We start with a minibinder of 64 residues that laid two helices against bacterioferritin, a bacterial iron-storage protein.

Here is the starting design: NDKYAEDFLELLIKTSKPIVEVIFEDDDDDDDEDKERKAKIALKVIKKLAKFFAKLLKKLIKKQ

And here is the target: MKGNPELIDRLNYLLAGELTAISQYMVHAEMCEDWGYDRLSENFKKRSITEMHHAERLIERILFLEGTPIVSELNQFCIGSAVPQQVDNDHAMELQTVKDYNEAIVLAGKVLDYATRDVLEAILKDEDRHVDELEDLQDQIEQMSLQIFLSTQN

Predicted complex (target, then binder):
Amino acid sequence: MKGNPELIDRLNYLLAGELTAISQYMVHAEMCEDWGYDRLSENFKKRSITEMHHAERLIERILFLEGTPIVSELNQFCIGSAVPQQVDNDHAMELQTVKDYNEAIVLAGKVLDYATRDVLEAILKDEDRHVDELEDLQDQIEQMSLQIFLSTQN
Amino acid sequence: NDKYAEDFLELLIKTSKPIVEVIFEDDDDDDDEDKERKAKIALKVIKKLAKFFAKLLKKLIKKQ
């Protein structure tokens, strides 16, 4: 099916964000593993795997719309040097992602591609959950203190 | 295809370079042990990304 060119461009913009998120979560997961925070490492790793599924869904949709997936573009990485910075940087990235998906959902509706809108809404639900999870981590660090929180992450 | 092989290499370079740069940021006062640890982390991430990108590109070839 020949898709709307503006929508295809927006899907490729989202894809760059997904590839960035995959990479940033992997870096944070490996850093936490090196520090011995295995539970936190698994938390970031699971989130990275979810973003891999999002990238695959976006590529499948772009191909169905007879677009060309751009898999060679990235946004800037925001790697935290310590756990609170990692969580805060990931939270900021997810907030931007939620905004970007909401804007893409509006565009999909505007161009009358409700099947693409359905794909984007499913991904947005995952991104909302990621925001909630990261805010839970921020709250735990604040309420327990960093050192007590980290002692629970082995 | 040659196009997907070029995309794979380009993606791997575009992810590896910034990841290395960020991990090694402020390494002027790092000792050899710290530099080795940072190199191990960077290699683990690059290896995992390479595996994922290869899998992704296989799916693209198969669907065309």

All the structures and outcomes that follow were computed, not measured.

The binder's first helix ran mainly along a target loop, from V71 to I79. Its second crossed the target's helices, setting V45, L49, F52, L56 and L60 against a largely nonpolar surface. Around these, the binder's K14, R37, K48 and K59 formed salt bridges with acidic target residues. Each trial made replacements in the best binder so far, which I'll call the working design.

Trial 1 combined T15I, F53M and L56F. T15 had rested on target L74, F53 had grazed target L19, and L56 had lain against target E56 and I59. This variant was one to drop, predicted to bind worse. I15 kept the same neighbor, M53 had no lasting contact, and F56 added target A55. Binder I23 also left target V27, so the lost packing may have outweighed the gain.

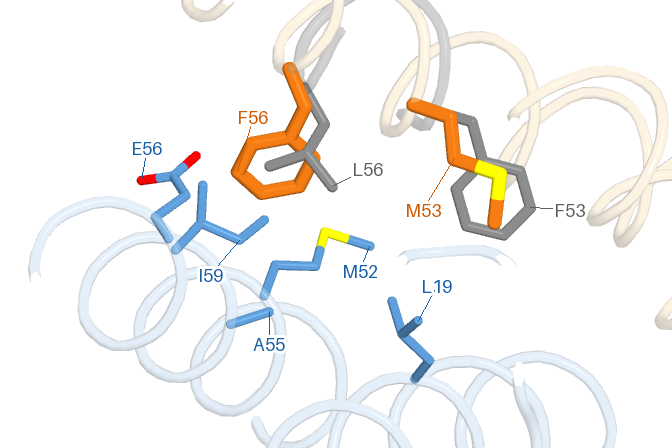
L56F and F53M are shown near target L19, A55, E56 and I59, with old side chains gray, new ones orange and target residues blue. Throughout, dashed lines are the polar contacts of just the one model drawn; the description keeps to bonds found in a majority of the models.

Trial 2 paired L49R with F52L. L49 had sat on target S23 and M26, and F52 on target I22 and M52. What happened to predicted binding was that it fell sharply. The binder could no longer be placed reliably, so there were no new contacts to read. Burying arginine's charge in the middle of the interface was a plausible cost, though the two replacements weren't separated.

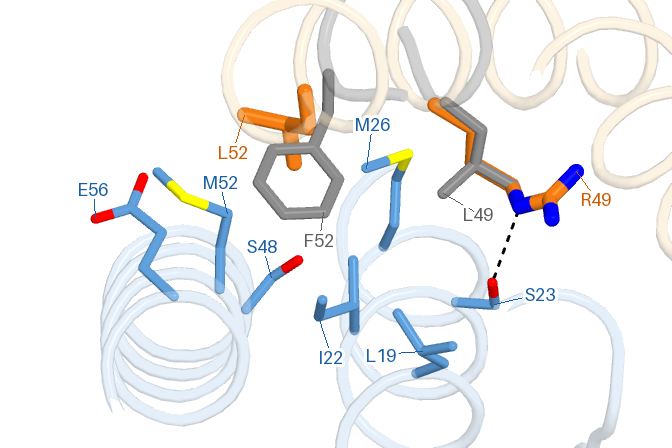
F52L and L49R are shown with target I22, S23, M26 and M52.

Trial 3 made F52M, L56H and K63Q. The old residues had lined up along the target's helices, touching I22 and M52, then E56 and I59, then L63. With these included, the binder was expected to fall far short of the working design. Its position on the target was again uncertain. Perhaps polar histidine and the loss of the phenylalanine ring together weakened the nonpolar face.

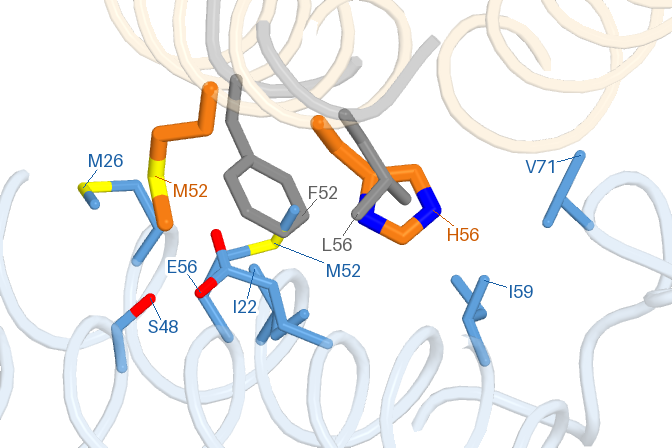
F52M and L56H appear beside target I22, M52, E56 and I59.

Trial 4 tried K44R and L49A, where K44 had leaned on target E30 and L49 had covered target S23 and M26. The short version for this pair: much worse predicted binding. R44 made a salt bridge with target E30, but A49 hardly reached target M26. Alanine probably left a gap that a charge pair couldn't make up for.

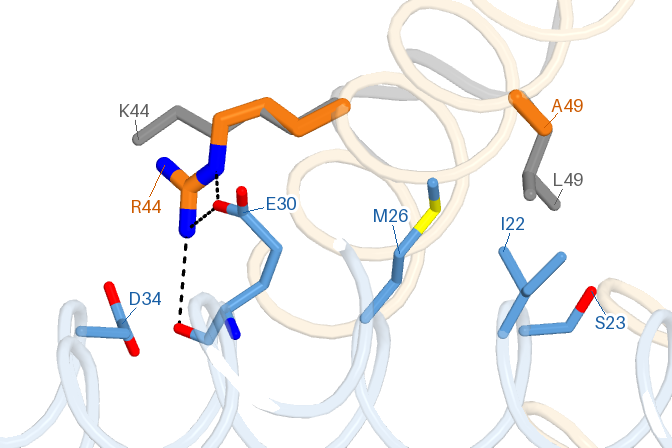
L49A and K44R are drawn with target S23, M26 and E30.

Trial 5 brought K3Q, I19P and K59M. K3 had brushed target T68, I19 had nestled against target V27 and F77, and K59 had paired with target E56. The set was computed to be strongly unfavorable for binding. M59 traded the salt bridge for packing along target E56, I59 and E60, while Q3 and P19 held no steady contact. Binder E10, T15 and P18 lost their loop contacts, suggesting that a second consecutive proline distorted the first helix.

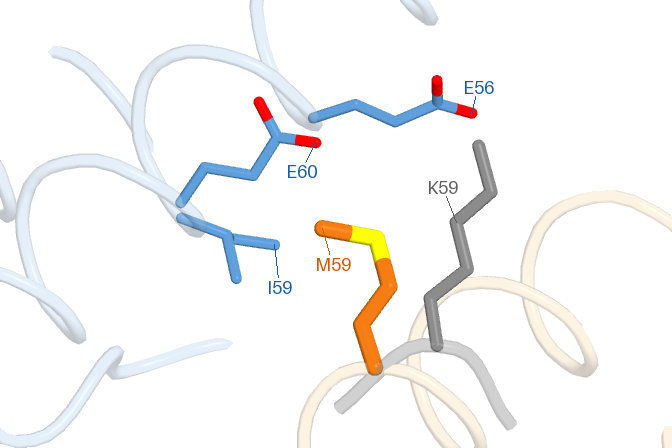
K59M is shown beside target E56, I59 and E60.

Trial 6 made R37P, I41L and L49Q. R37 had formed a salt bridge with target D34, I41 had touched target M31 and D34, and L49 had met target S23 and M26. This variant was a discard, modelled as binding far worse. P37 lost the bridge, L41 lost target M31, and Q49 hydrogen-bonded to target S23. That bonding apparently couldn't offset a proline in the helix and reduced nonpolar contact.

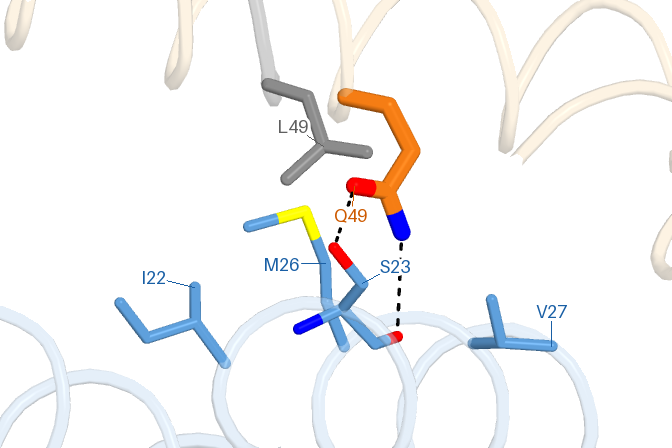
L49Q appears among target I22, S23, M26 and V27.

Trial 7 replaced two valines, with V22G and V45D. V22 had touched target I79, and V45 had fitted among target M26, V27 and E30. Predicted binding went down. The binder shifted, G22 only skimmed target M31, and D45 sat near the negative charge of target E30. Repulsion there was a likely cost, as was glycine's lack of a side chain.

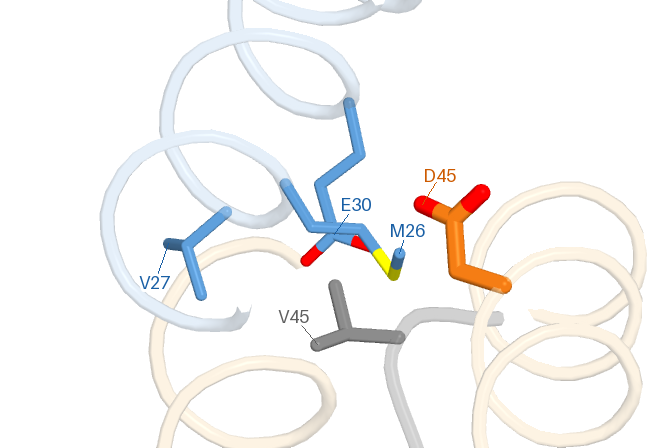
V45D is shown with target M26, V27 and E30.

Trial 8 joined I19V to L56F. I19 had spanned target V27 and F77, and L56 had contacted target E56 and I59. Carrying both, the binder was predicted to underperform the working design. F56 reached target L19, A55 and I59, but the shorter V19 lost target F77, and binder V45 and K48 came off target M26. Those losses may have mattered more than the ring's reach.

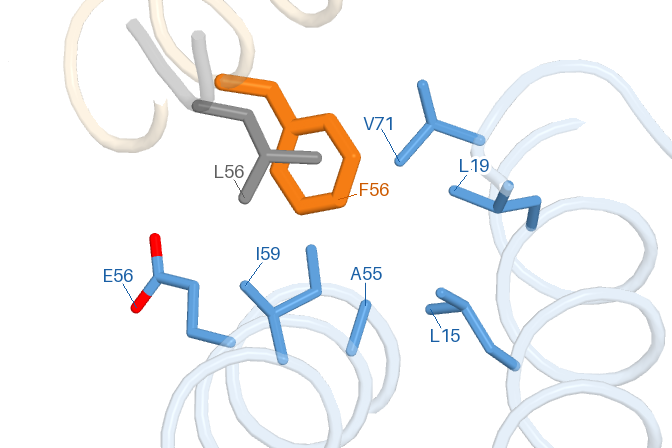
L56F is drawn near target L19, A55, E56 and I59.

Trial 9 introduced three methionines: L11M, F53M and L60M. L11 had lain on target V71 and S72, F53 had just reached target L19, and L60 had met target I59 and L63. In short, the prediction was little or no change, and the working design stayed. M11 kept target V71, M53 still grazed target L19, and M60 moved to target P69. Flexible, nonpolar methionine seemed an adequate substitute, without adding anything overall.

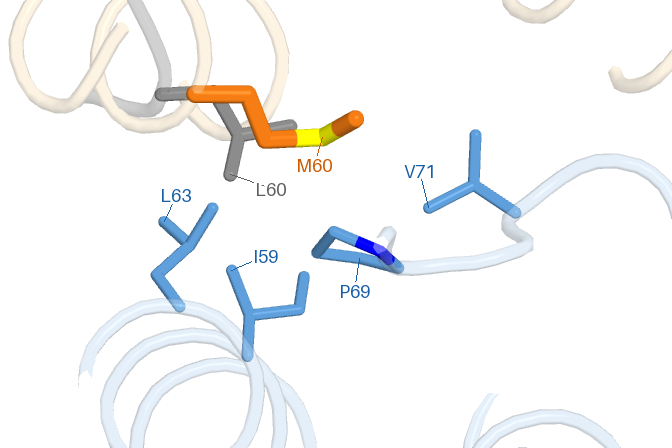
L60M appears with target I59, L63, P69 and V71.

Trial 10 combined D7M, P18Q and L56F. D7 had touched target V71, P18 target F77, and L56 target E56 and I59. The set was predicted to be favorable for binding, and all three entered the working design. M7 lay across target V71 and S72. Q18 hydrogen-bonded to target Q76 and to the backbone of target N75 and F77, while F56 added target L19 and A55.

Loops often leave backbone groups free, and glutamine's amide can both donate and accept hydrogen bonds. Since L56F had appeared in two losing sets, its companions may have made the difference, but none was tested alone.

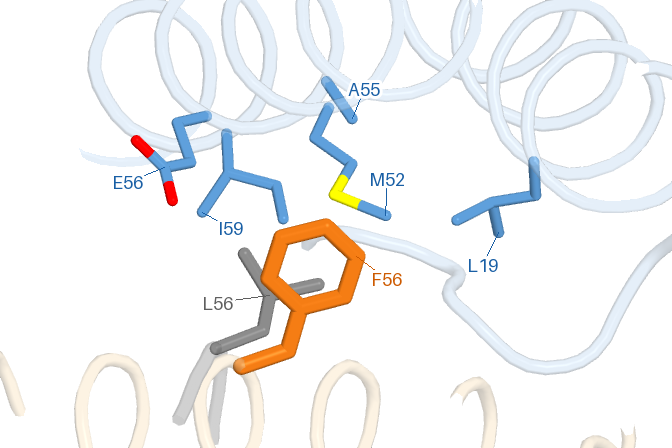
L56F is shown among target L19, M52, A55, E56 and I59.

Trial 11 tried I41V, L49R and F52Y. I41 had contacted target M31 and D34, L49 target S23 and M26, and F52 target I22 and M52. The variant was dropped, with weaker binding expected. V41 touched target E30 and M31, R49 hydrogen-bonded to target S23, and Y52 lost target I22. Farther away, binder Q18 lost its bonds to target N75 and Q76, so larger, more polar groups in the center may have unsettled the fit at the loop.

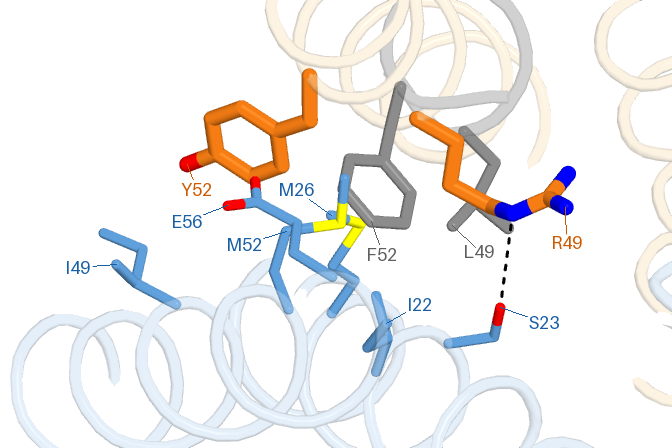
F52Y and L49R are drawn beside target I22, S23, M26 and M52.

Trial 12 paired L11M with Q18N. L11 by then touched target L19, V71 and L74, and Q18 bonded to target N75 through F77. What predicted binding did here was fall. M11 exchanged target L74 for S72, and N18 still touched target F77 but made none of the hydrogen bonds. Because L11M had belonged to a neutral set, the likelier cause was asparagine being one carbon too short.

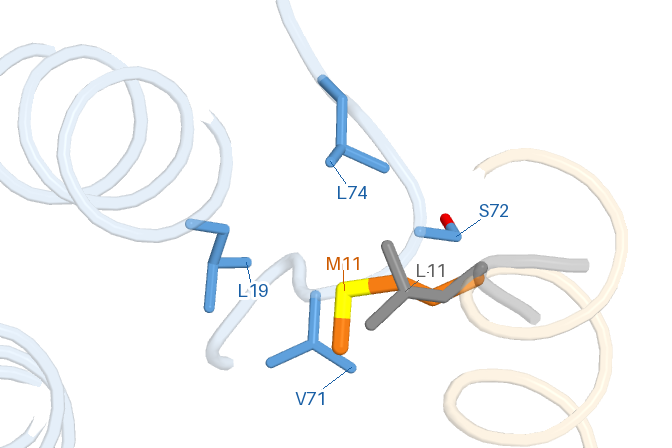
L11M is shown with target L19, V71, S72 and L74.

Trial 13 made V45F and L49I. V45 had sat among target M26, V27 and E30, one helical turn from L49 on target S23 and M26. As long as these were included, the binder was expected to trail the working design. F45 reached target S23, I49 kept only target M26, and binder K44 and K48 lost packing. The bulky ring may have crowded a spot where the helices sat close.

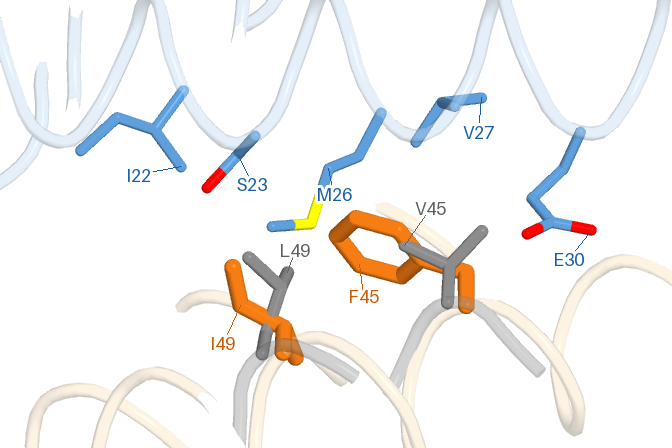
V45F and L49I appear near target S23, M26, V27 and E30.

Trial 14 brought F52V and K63L. F52 had covered target I22 and M52, while K63 touched target L63 and by then formed a salt bridge with target E60. The short version: better predicted binding, and both were carried forward. V52 kept target M52, the new leucine met target L63, and binder F56 took over target I22. A smaller residue at 52 may have made room for that neighboring ring, although the leucine could also have contributed.

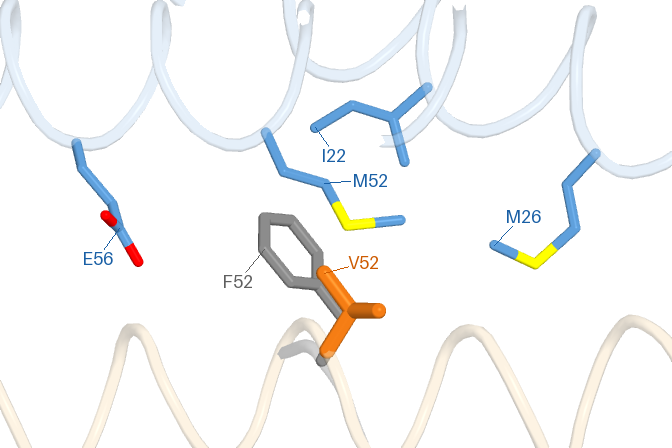
F52V is drawn with target I22, M26, M52 and E56.

Trial 15 was a single replacement, L60I, where leucine had been surrounded by target I59, L63, P69 and V71. It was computed to favor binding and joined the working design. I60 had the same neighbors, so its contacts alone didn't explain the gain. Branching nearer the backbone may have adjusted how the helix sat, since binder F56 added target M52 and binder L63 added target E60.

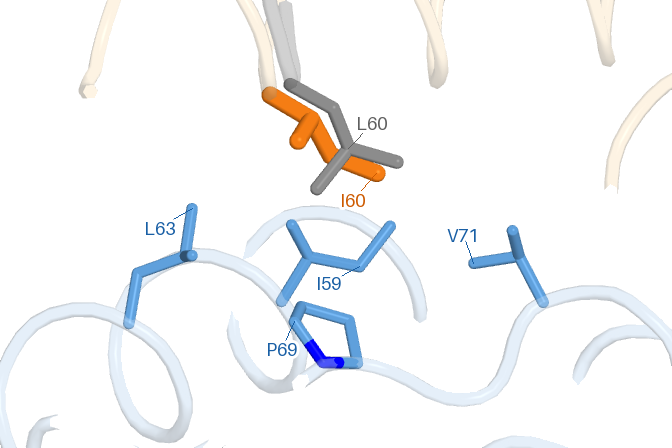
L60I is shown among target I59, L63, P69 and V71.

Trial 16 tested L11Y alone. L11 had fitted between target L19, V71, S72 and L74. This variant was set aside, predicted to bind less well. Y11 kept target L19 and S72 but lost the other neighbors, and binder I60 also lost target V71. Tyrosine was probably too bulky for a space that leucine filled neatly.

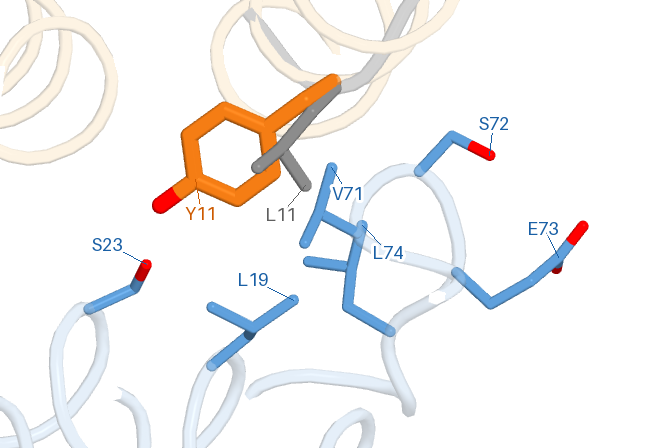
L11Y appears beside target L19, V71, S72 and L74.

Trial 17 combined E10L, K44R and V45M. E10 had touched target S72, near the like charge of target E73; K44 had met target E30, and V45 target M26, V27 and E30. Predicted binding stayed about where it was, and the set wasn't adopted. L10 removed the repulsion and R44 formed a salt bridge with target E30, but M45 and binder K48 lost target M26. The gains and losses may have cancelled.

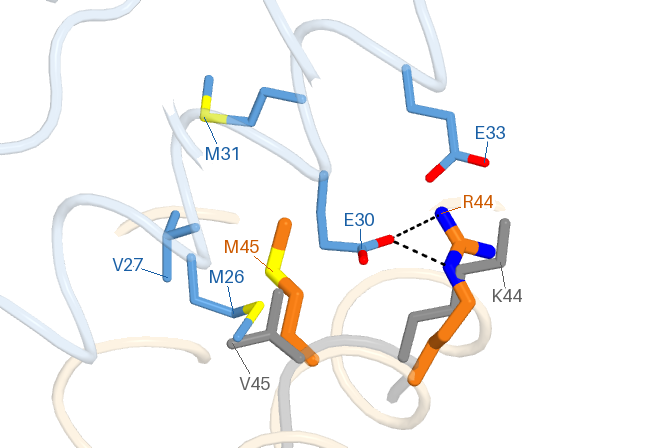
V45M and K44R are shown with target M26, V27 and E30.

Trial 18 paired L11K with I60L. L11 had contacted target L19, V71, S72 and L74, and I60 target I59, L63, P69 and V71. With this pair included, the binder was predicted to lag far behind the working design. K11 retained target L19 and V71, L60 kept only target P69, and binder M7 and E10 left target S72. Placing a charge among nonpolar neighbors probably compounded the cost of undoing L60I.

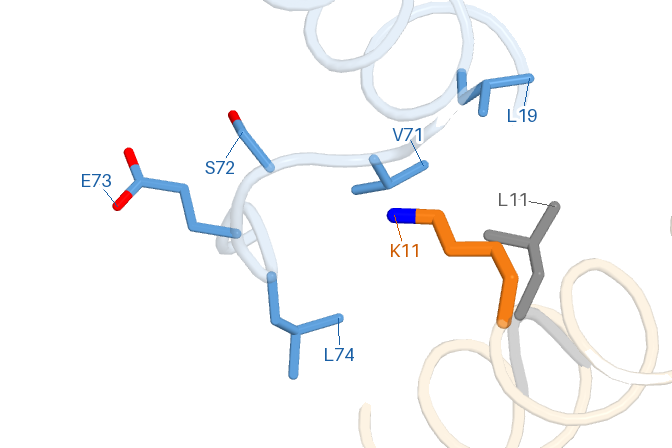
L11K is drawn near target L19, V71, S72 and L74.

So the best design came from trial 15. It carried D7M, P18Q, F52V, L56F, L60I and K63L, had a confidently modelled interface, and was predicted to bind far better than the start.

Here is its sequence: NDKYAEMFLELLIKTSKQIVEVIFEDDDDDDDEDKERKAKIALKVIKKLAKVFAKFLKKIIKLQ

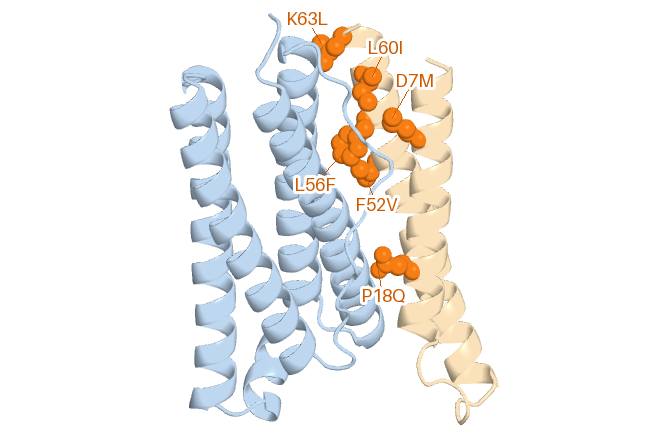
The whole final complex shows the target in pale blue and the binder in pale orange, with side chains that differ from the start as orange spheres.

What, then, does this target want? Along its loop, the predictions favored leucine at binder position 11, a glutamine at 18 long enough to hydrogen-bond to the backbone, and methionine at 7. Against its helices, they favored a fitted nonpolar row on the binder: V45 and L49, a small V52 beside an aromatic F56, then I60 and L63. Binder K14, R37, K48 and K59 supplied the flanking salt bridges. Only positions 11 and 60 were tested alone, so the other preferences rested on combinations.

The predictions went against designs with a charge at binder positions 11, 45 or 49, a large ring at 11 or 45, shorter side chains at 18 or 19, or a new proline or glycine in a helix. Every set that replaced L49 lost ground, even when it gained a hydrogen bond. Overall, they favored snug nonpolar packing in the center, with polar groups placed where the target's loop and acidic residues could meet them.